# Stepwise mutation of a minibinder against an XRE family regulator

The target was an XRE family transcriptional regulator from Burkholderiaceae, possibly a single domain of the protein. Its binding site comprised helices near the C-terminus and the proline-rich tail that follows them.

Target sequence: MPNSTYGKRLRSARKNAQLTQKQLADRVNLTQATISELENDEYDGSAKTPAMANVLGVNALWLAEGKGDPSAPSLSHDSYDAAIGAASVAARRLVDAILKADKAGEPVQTFALMLRMLPNPDEPPALLNP

Starting 92-residue minibinder: SEEERRELLETKELMLQMFNKLRNQFYEVVEEYGPPEEVIEELEDLLREIENTVEAFLASEEEDEELIEEFYDLFIESVAKMQRAIAAAEAQ

Modelled complex:
């Protein structure tokens, strides 16, 4: 269980990012005094916590609440789009086909049945018989 | 390129595995649920179309996206028809 306060997490993340209080403040459009007050636990958080987490390279939920791994990735639309863009042609076309079927109203049972027909990673490759 | 050739081979293997599992599932649905002859014939026609698509892709020297799209469309259509046959049998 985390024993840290918001201020302790913020200070630790800032020092790990090698930023001064003023440099962090400038990047998130706060004053240095506000960063100092946050780090000294004069407040329980800030509306700028998500922006600070992004600048500091840490998970926003961890910074805000002390929960989870500070380095855990945050899932965003940009991260999802990057994963799709990096996927193989076959993978992208499968995603497209599934979304098309879902939009057409296919029931969940169709997708459940389809999942049983995807190859397991431990299965040997199949060959087409002549 | 070597990367493109590896991806092509992986896609060929994927199509073969998915087709084999689909065909096996079809036989299991027929044995377990005994769908009407018309449904069986329609599924056999779809499986034949998928087999032709797989054979065409296996013969290709590059990753033909239109064949991949056709394969997935036919595959999902086949699964949907099998699921409707299962649901009809379970409702009796």
């Amino acid at each position: 269980m985390p024993n840290s306060t918001y201020g302790k997490r913020l200070r630790s993340a800032r020092k790990n990012a090698q930023l001064t209080q003023k440099q962090l403040a400038d990047r998130v459009n706060l004053t240095q005094a506000t960063i100092s007050e946050l780090e000294n636990d004069e407040y329980d958080g800030s509306a700028k916590t998500p922006a600070m987490a992004n600048v500091l390279g840490v998970n926003a939920l961890w910074l805000a609440e002390g929960k989870g791994d500070p380095s855990a990735p945050s899932l965003s639309h940009d991260s999802y789009d990057a994963a799709i863009g990096a996927a193989s042609v076959a993978a992208r076309r499968l995603v497209d086909a599934i979304l098309k079927a879902d939009k057409a109203g296919e029931p969940v049972q169709t997708f459940a049945l389809m999942l049983r027909m995807l190859p397991n990673p431990d299965e040997p490759p199949a060959l087409l018989n002549p | 390129s070597e990367e493109e050739r590896r991806e092509l081979l992986e896609t060929k293997e994927l199509m073969l595995q998915m087709f084999n599992k689909l065909r096996n599932q079809f036989y299991e649905v027929v044995e377990e649920y005994g769908p009407p002859e018309e449904v069986i014939e329609e599924l056999e026609d779809l499986l034949r179309e998928i087999e032709n698509t797989v054979e065409a892709f296996l013969a290709s020297e590059e990753e033909d996206e239109e064949l991949i799209e056709e394969f997935y469309d036919l595959f999902i259509e086949s699964v949907a028809k099998m699921q409707r046959a299962i649901a009809a049998a379970e409702a009796q």

The binder's first helix lay mainly along the target's tail. Its third helix crossed a hydrophobic surface including the target's L94, A97 and M114, bordered by the basic R93 and K100.

All structures and outcomes were computed, and none was tested experimentally. At each step, a script mutated the leading design, called the template, and the variant was compared with it.

## Q17H/E63Q

With Q17H/E63Q included, the binder was predicted to outbind the starting design. In the first helix, H17 still met the target's P119 but lost glutamine's contact with A126 and hydrogen bond to the P124 backbone. The loop residue Q63 shed a charge and stayed against the target's V89, while the binder's I76 newly reached the target's A101. Neither mutation could be credited alone, and both entered the template.

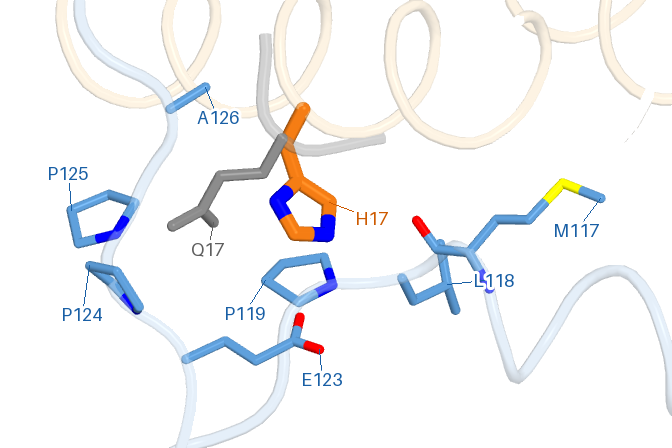
Q17H near the target's P119, P124 and A126, with the old side chain gray, the new one orange and target residues blue. Throughout, dashed lines are the polar contacts of just the one model drawn; the text goes by what most predictions agree on, which may be fewer bonds.

## L14Q/E65D

The L14Q/E65D variant's predicted engagement with the target faded sharply, and no reliable complex emerged. L14, in the first helix, had rested against the target's P119, a nonpolar contact less suited to glutamine. E65, in the third, had formed salt bridges with the target's R92 and R93, which the shorter aspartate might struggle to reach. The template was kept.

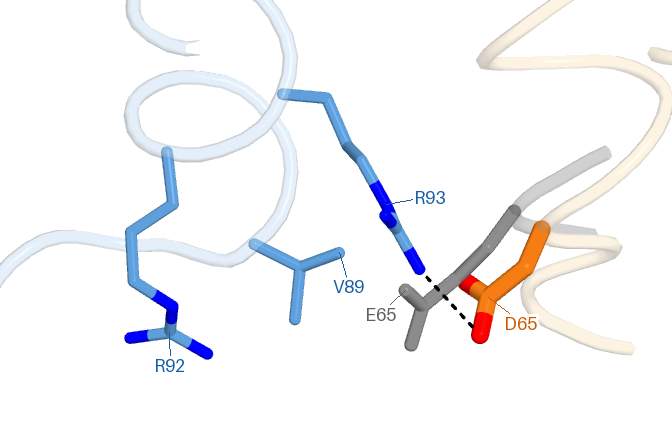
E65D beside the target's V89, R92 and R93.

## K12S/F75L/A80L

Introduced together, K12S/F75L/A80L were a major setback for modelled binding and were discarded. K12 had made no consistent target contact, and A80 only grazed the target's E106 and T110. F75, however, lay against the target's M114 and M117, where leucine may have filled the space poorly. Without a dependable pose, the cause remained uncertain.

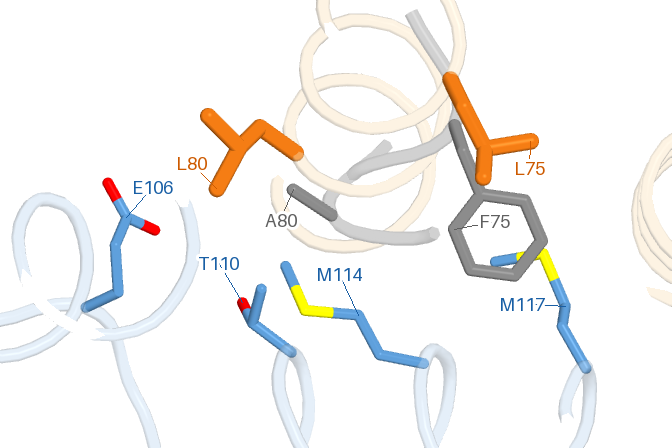
F75L and A80L with the target's E106, T110, M114 and M117.

## I68K/D73G/F75T

I68K/D73G/F75T appeared to impair predicted binding severely, leaving no convincing arrangement of the chains, and were rejected. Each third-helix mutation was a plausible cause. Lysine put positive charge where I68 had touched the target's R93, glycine removed the salt bridge to the target's K100 and favors helices poorly, and threonine offered the target's methionines little nonpolar surface.

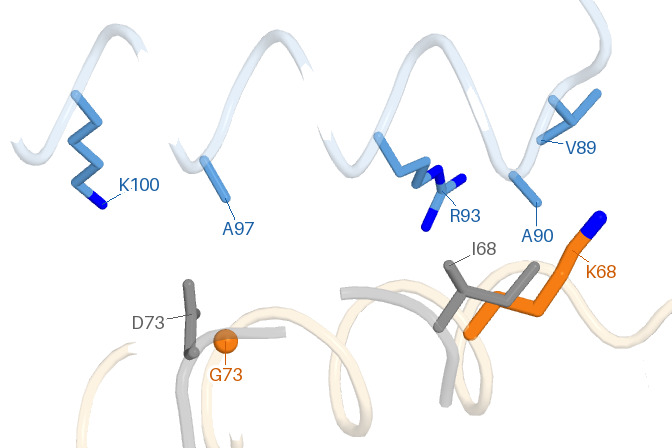
I68K and D73G facing the target's R93 and K100.

## E69D

In silico, the E69D variant's affinity improved over the template, which it replaced. The template's E69 had paired with the target's K100, whereas D69 paired with the target's R93, and the binder's E65 lost its salt bridge to that arginine. The shorter side chain may have placed its charge more favorably along this basic edge.

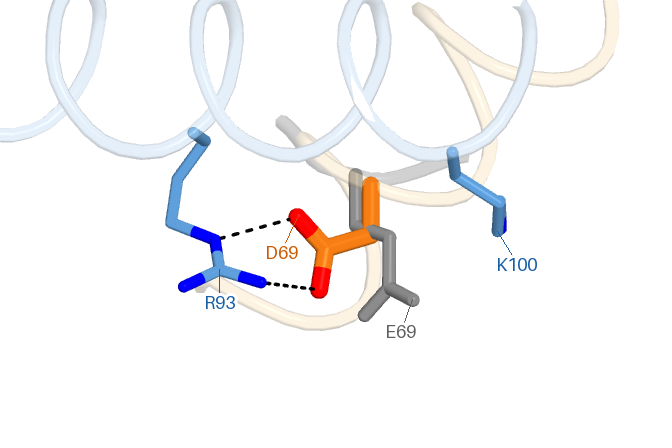
E69D with the target's R93 and K100.

## M18W/I76Q

With M18W/I76Q, the binder was expected to underperform the template by a wide margin. No credible pose was found, and the pair was dropped. Bulky tryptophan may have crowded the target's L118, which flexible M18 had touched. Glutamine, meanwhile, brought a polar amide to the nonpolar surface that I76 had covered, the target's A97, A101 and M114.

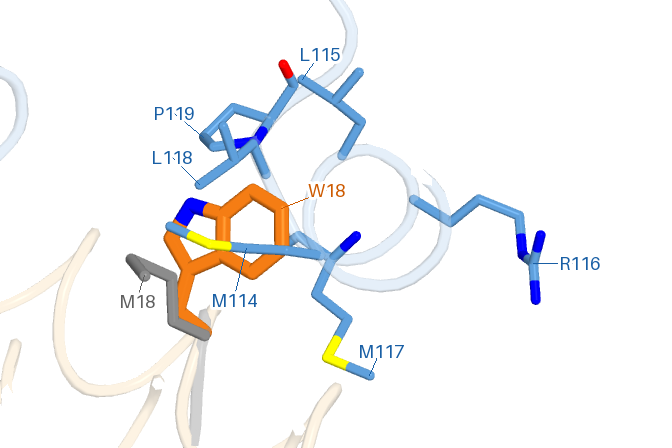
M18W near the target's M117, L118 and P119, with the variant superimposed on the earlier design's pose.

## E13D/I76F

The E13D/I76F variant's computed engagement remained steady, so the template stood. In the first helix, D13 exchanged the target's L128 for P125, A126 and L127, hydrogen bonding to the tail's backbone, as H17 now also did. F76 kept the isoleucine's partners and extended to the target's I98 and F111. This broader interface brought no evident advantage.

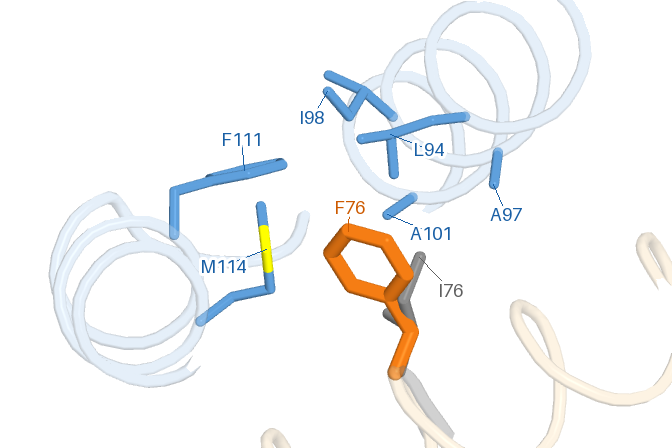
I76F among the target's L94, A97, I98, A101, F111 and M114.

## E13D

On its own, E13D was a neutral change for predicted binding and was not retained. Aspartate again hydrogen bonded to the backbone of the target's A126 and L127 while giving up L128. Such exposed bonds compete with water, which could explain why they added little.

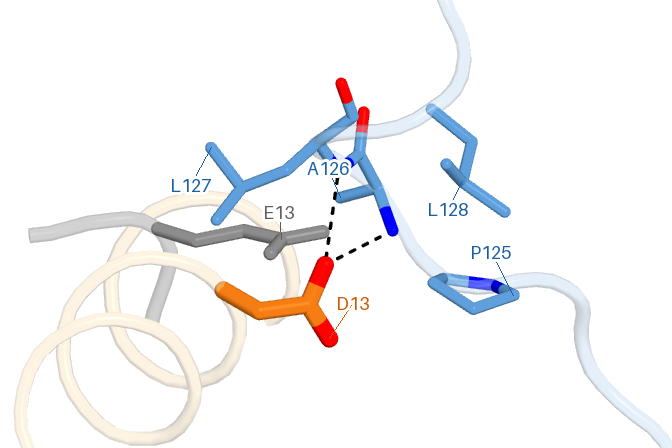
E13D alongside the target's P125, A126, L127 and L128.

## L9I/A80L/R84K

L9I/A80L/R84K appeared to impair modelled binding and were set aside. I9 preserved the first helix's contact with the target's L128. Late in the third helix, L80 met the target's E106 and P107, while K84 lost arginine's faint contact with E106. Leucine beside a carboxylate may have been unfavorable, but the contacts did not settle the cause.

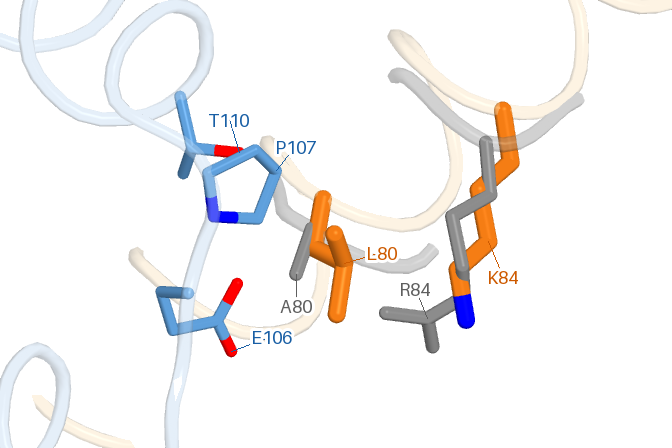
A80L and R84K near the target's E106, P107 and T110.

## Q25H

In silico, the Q25H variant's affinity was on par with the template, which was kept. Histidine lay against the target's L113 and M117 as glutamine had, suggesting that either polar side chain could cover this margin of the hydrophobic surface.

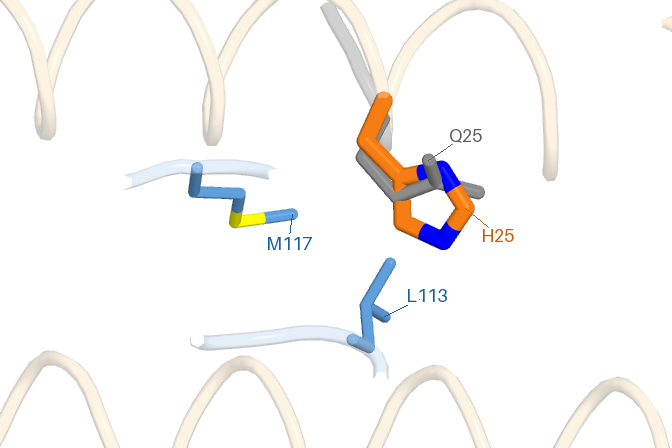
Q25H against the target's L113 and M117.

## H17V

Carrying H17V, the binder was predicted to track the template closely, and the mutation was not adopted. Valine maintained contact with the target's P119, and the binder's K21 gained contact with the target's L118. The histidine ring therefore seemed dispensable in this background.

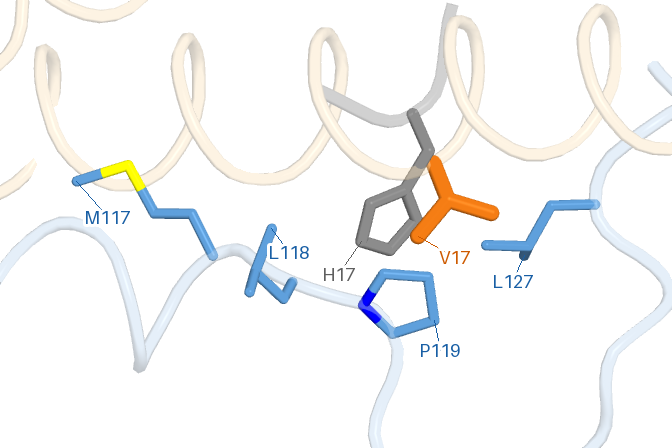
H17V near the target's M117, L118, P119 and L127.

## F57I/I76F

The F57I/I76F variant's predicted engagement held level, leaving the template unchanged. Position 57, in the second helix, had no persistent target contact with either side chain. F76 again reached the target's I98 and F111, so the ring seemed to fit, although its separate effect was unknown.

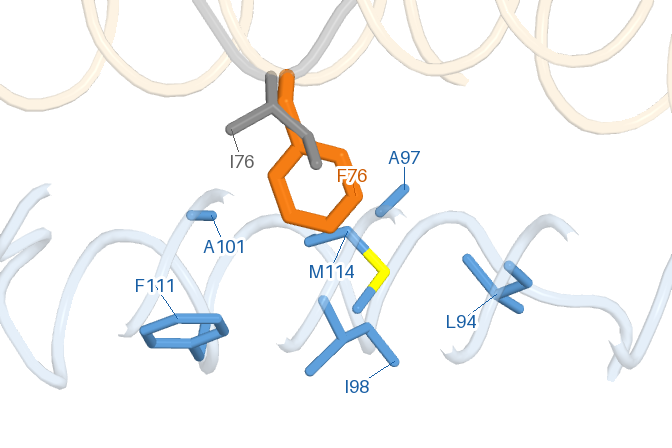
I76F with the target's A97, I98, A101, F111 and M114.

## E65D/Y72R/V79H

In combination, E65D/Y72R/V79H were a severe setback for computed binding, yielded no trustworthy complex and were abandoned. Y72 had hydrogen bonded to the backbone of the target's A90 and lain across R93, L94 and A97, where arginine risked charge repulsion. Histidine was larger and more polar than V79, which had nestled among the target's T110, L113, M114 and M117. E65D had now featured in both this loss and an earlier one, but never alone.

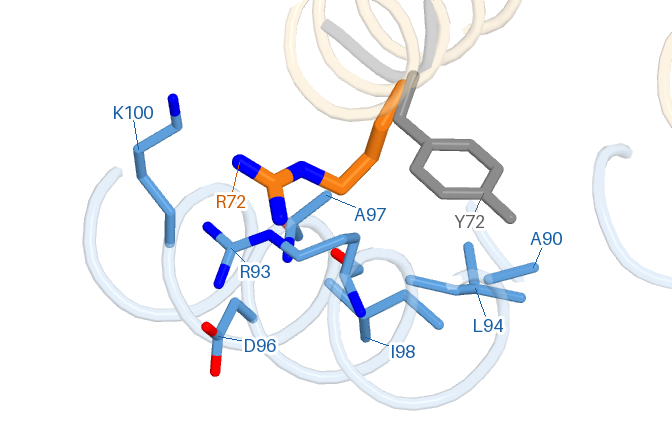
Y72R near the target's A90, R93, L94 and A97, with the variant overlaid on the earlier design's pose.

## E13S/F75M/I76F

E13S/F75M/I76F appeared to improve predicted binding, and the variant became the template. S13 traded contact with the target's L128 for a hydrogen bond to the A126 backbone. M75 retained the target's M114 and M117, and F76 again added I98 and F111. Elsewhere, H17 hydrogen bonded to the target's E123, while T11 and V79 lost the target's A90 and M117, respectively. Earlier I76F variants had shown no gain, so flexible methionine may have helped the neighboring ring settle, though serine could equally have contributed.

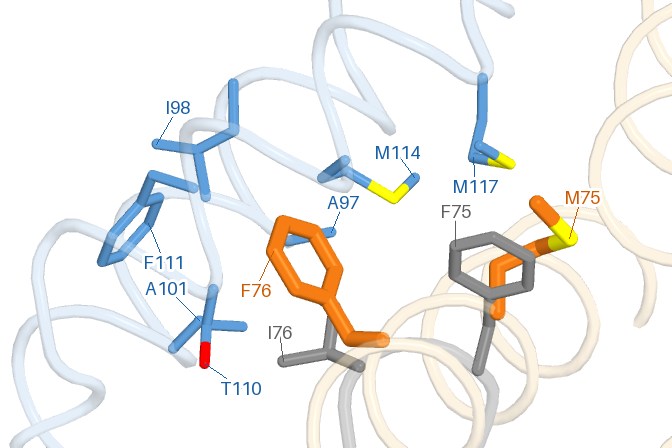
I76F and F75M with the target's A97, I98, A101, F111, M114 and M117.

## Q25H/T53V/S60A

In silico, the Q25H/T53V/S60A variant's affinity matched the new template, which was retained. H25 again preserved contact with the target's L113 and M117, and F76 additionally touched the target's T110. Positions 53 and 60, in the second helix and following loop, made no lasting target contact before or after.

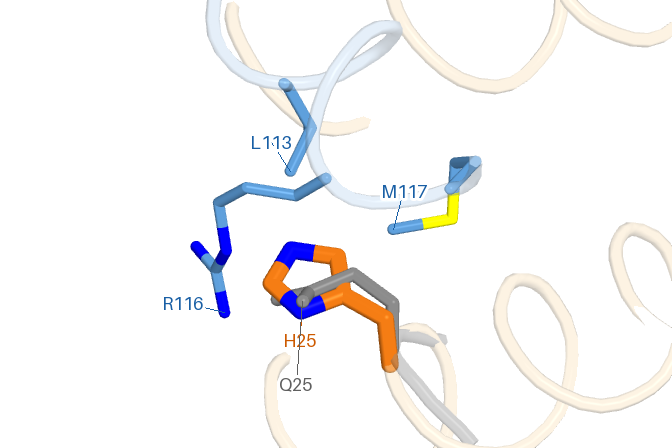
Q25H beside the target's L113, R116 and M117.

## L22A

With L22A, the binder was expected to stay close to the template, and the mutation was not carried forward. Alanine only brushed the target's M117, which leucine had contacted fully, and the binder's L9 lost the target's L128. Other side chains around M117 may have made this first-helix leucine redundant.

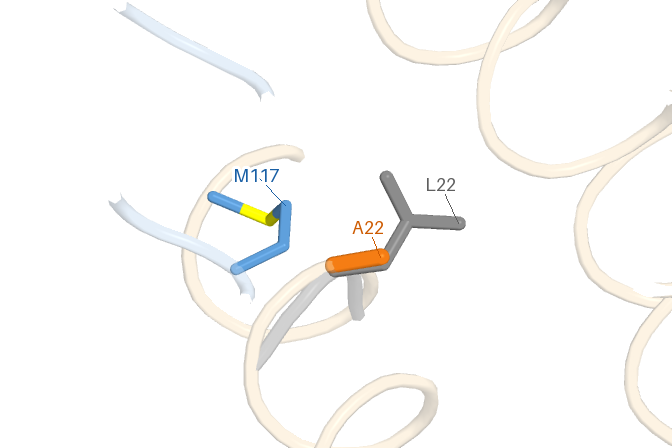
L22A opposite the target's M117.

## The resulting design

The best design carried E13S/Q17H/E63Q/E69D/F75M/I76F. It was predicted to bind far better than the starting design, with a confidently modelled interface.

Final sequence: SEEERRELLETKSLMLHMFNKLRNQFYEVVEEYGPPEEVIEELEDLLREIENTVEAFLASEEQDEELIDEFYDLMFESVAKMQRAIAAAEAQ

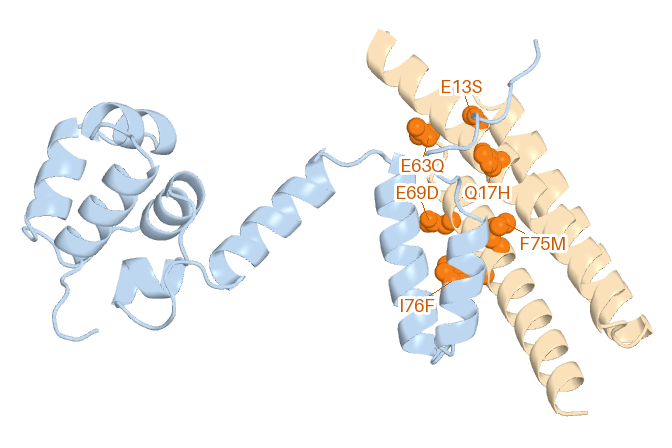
The final complex, with the target pale blue, the binder pale orange and side chains differing from the start as orange spheres.

## What the predictions favor

The predictions favored a hydrophobic face on the binder's third helix: tyrosine at 72, methionine at 75 together with phenylalanine at 76, and valine at 79. These covered the target's surface from L94 to M117. Acidic side chains suited the adjoining basic edge, with D69 paired to the target's R93 and D73 to its K100. E69D was the only mutation to improve predicted binding by itself.

On the first helix, the favored design kept nonpolar L14 and M18 against the target's P119 and L118, with K21 paired to the target's E123. Binder positions 13, 17, 22 and 25 tolerated the substitutions tried, and extra hydrogen bonds to the tail did not reliably help.

The predictions argued against polar replacements at binder positions 14, 75, 76 and 79, positive charge at 68 or 72, and added bulk at 18 or 80. Shortening E65, removing D73 and placing leucine at 75 were also suspect. Each warning came from combined mutations, so none was established individually.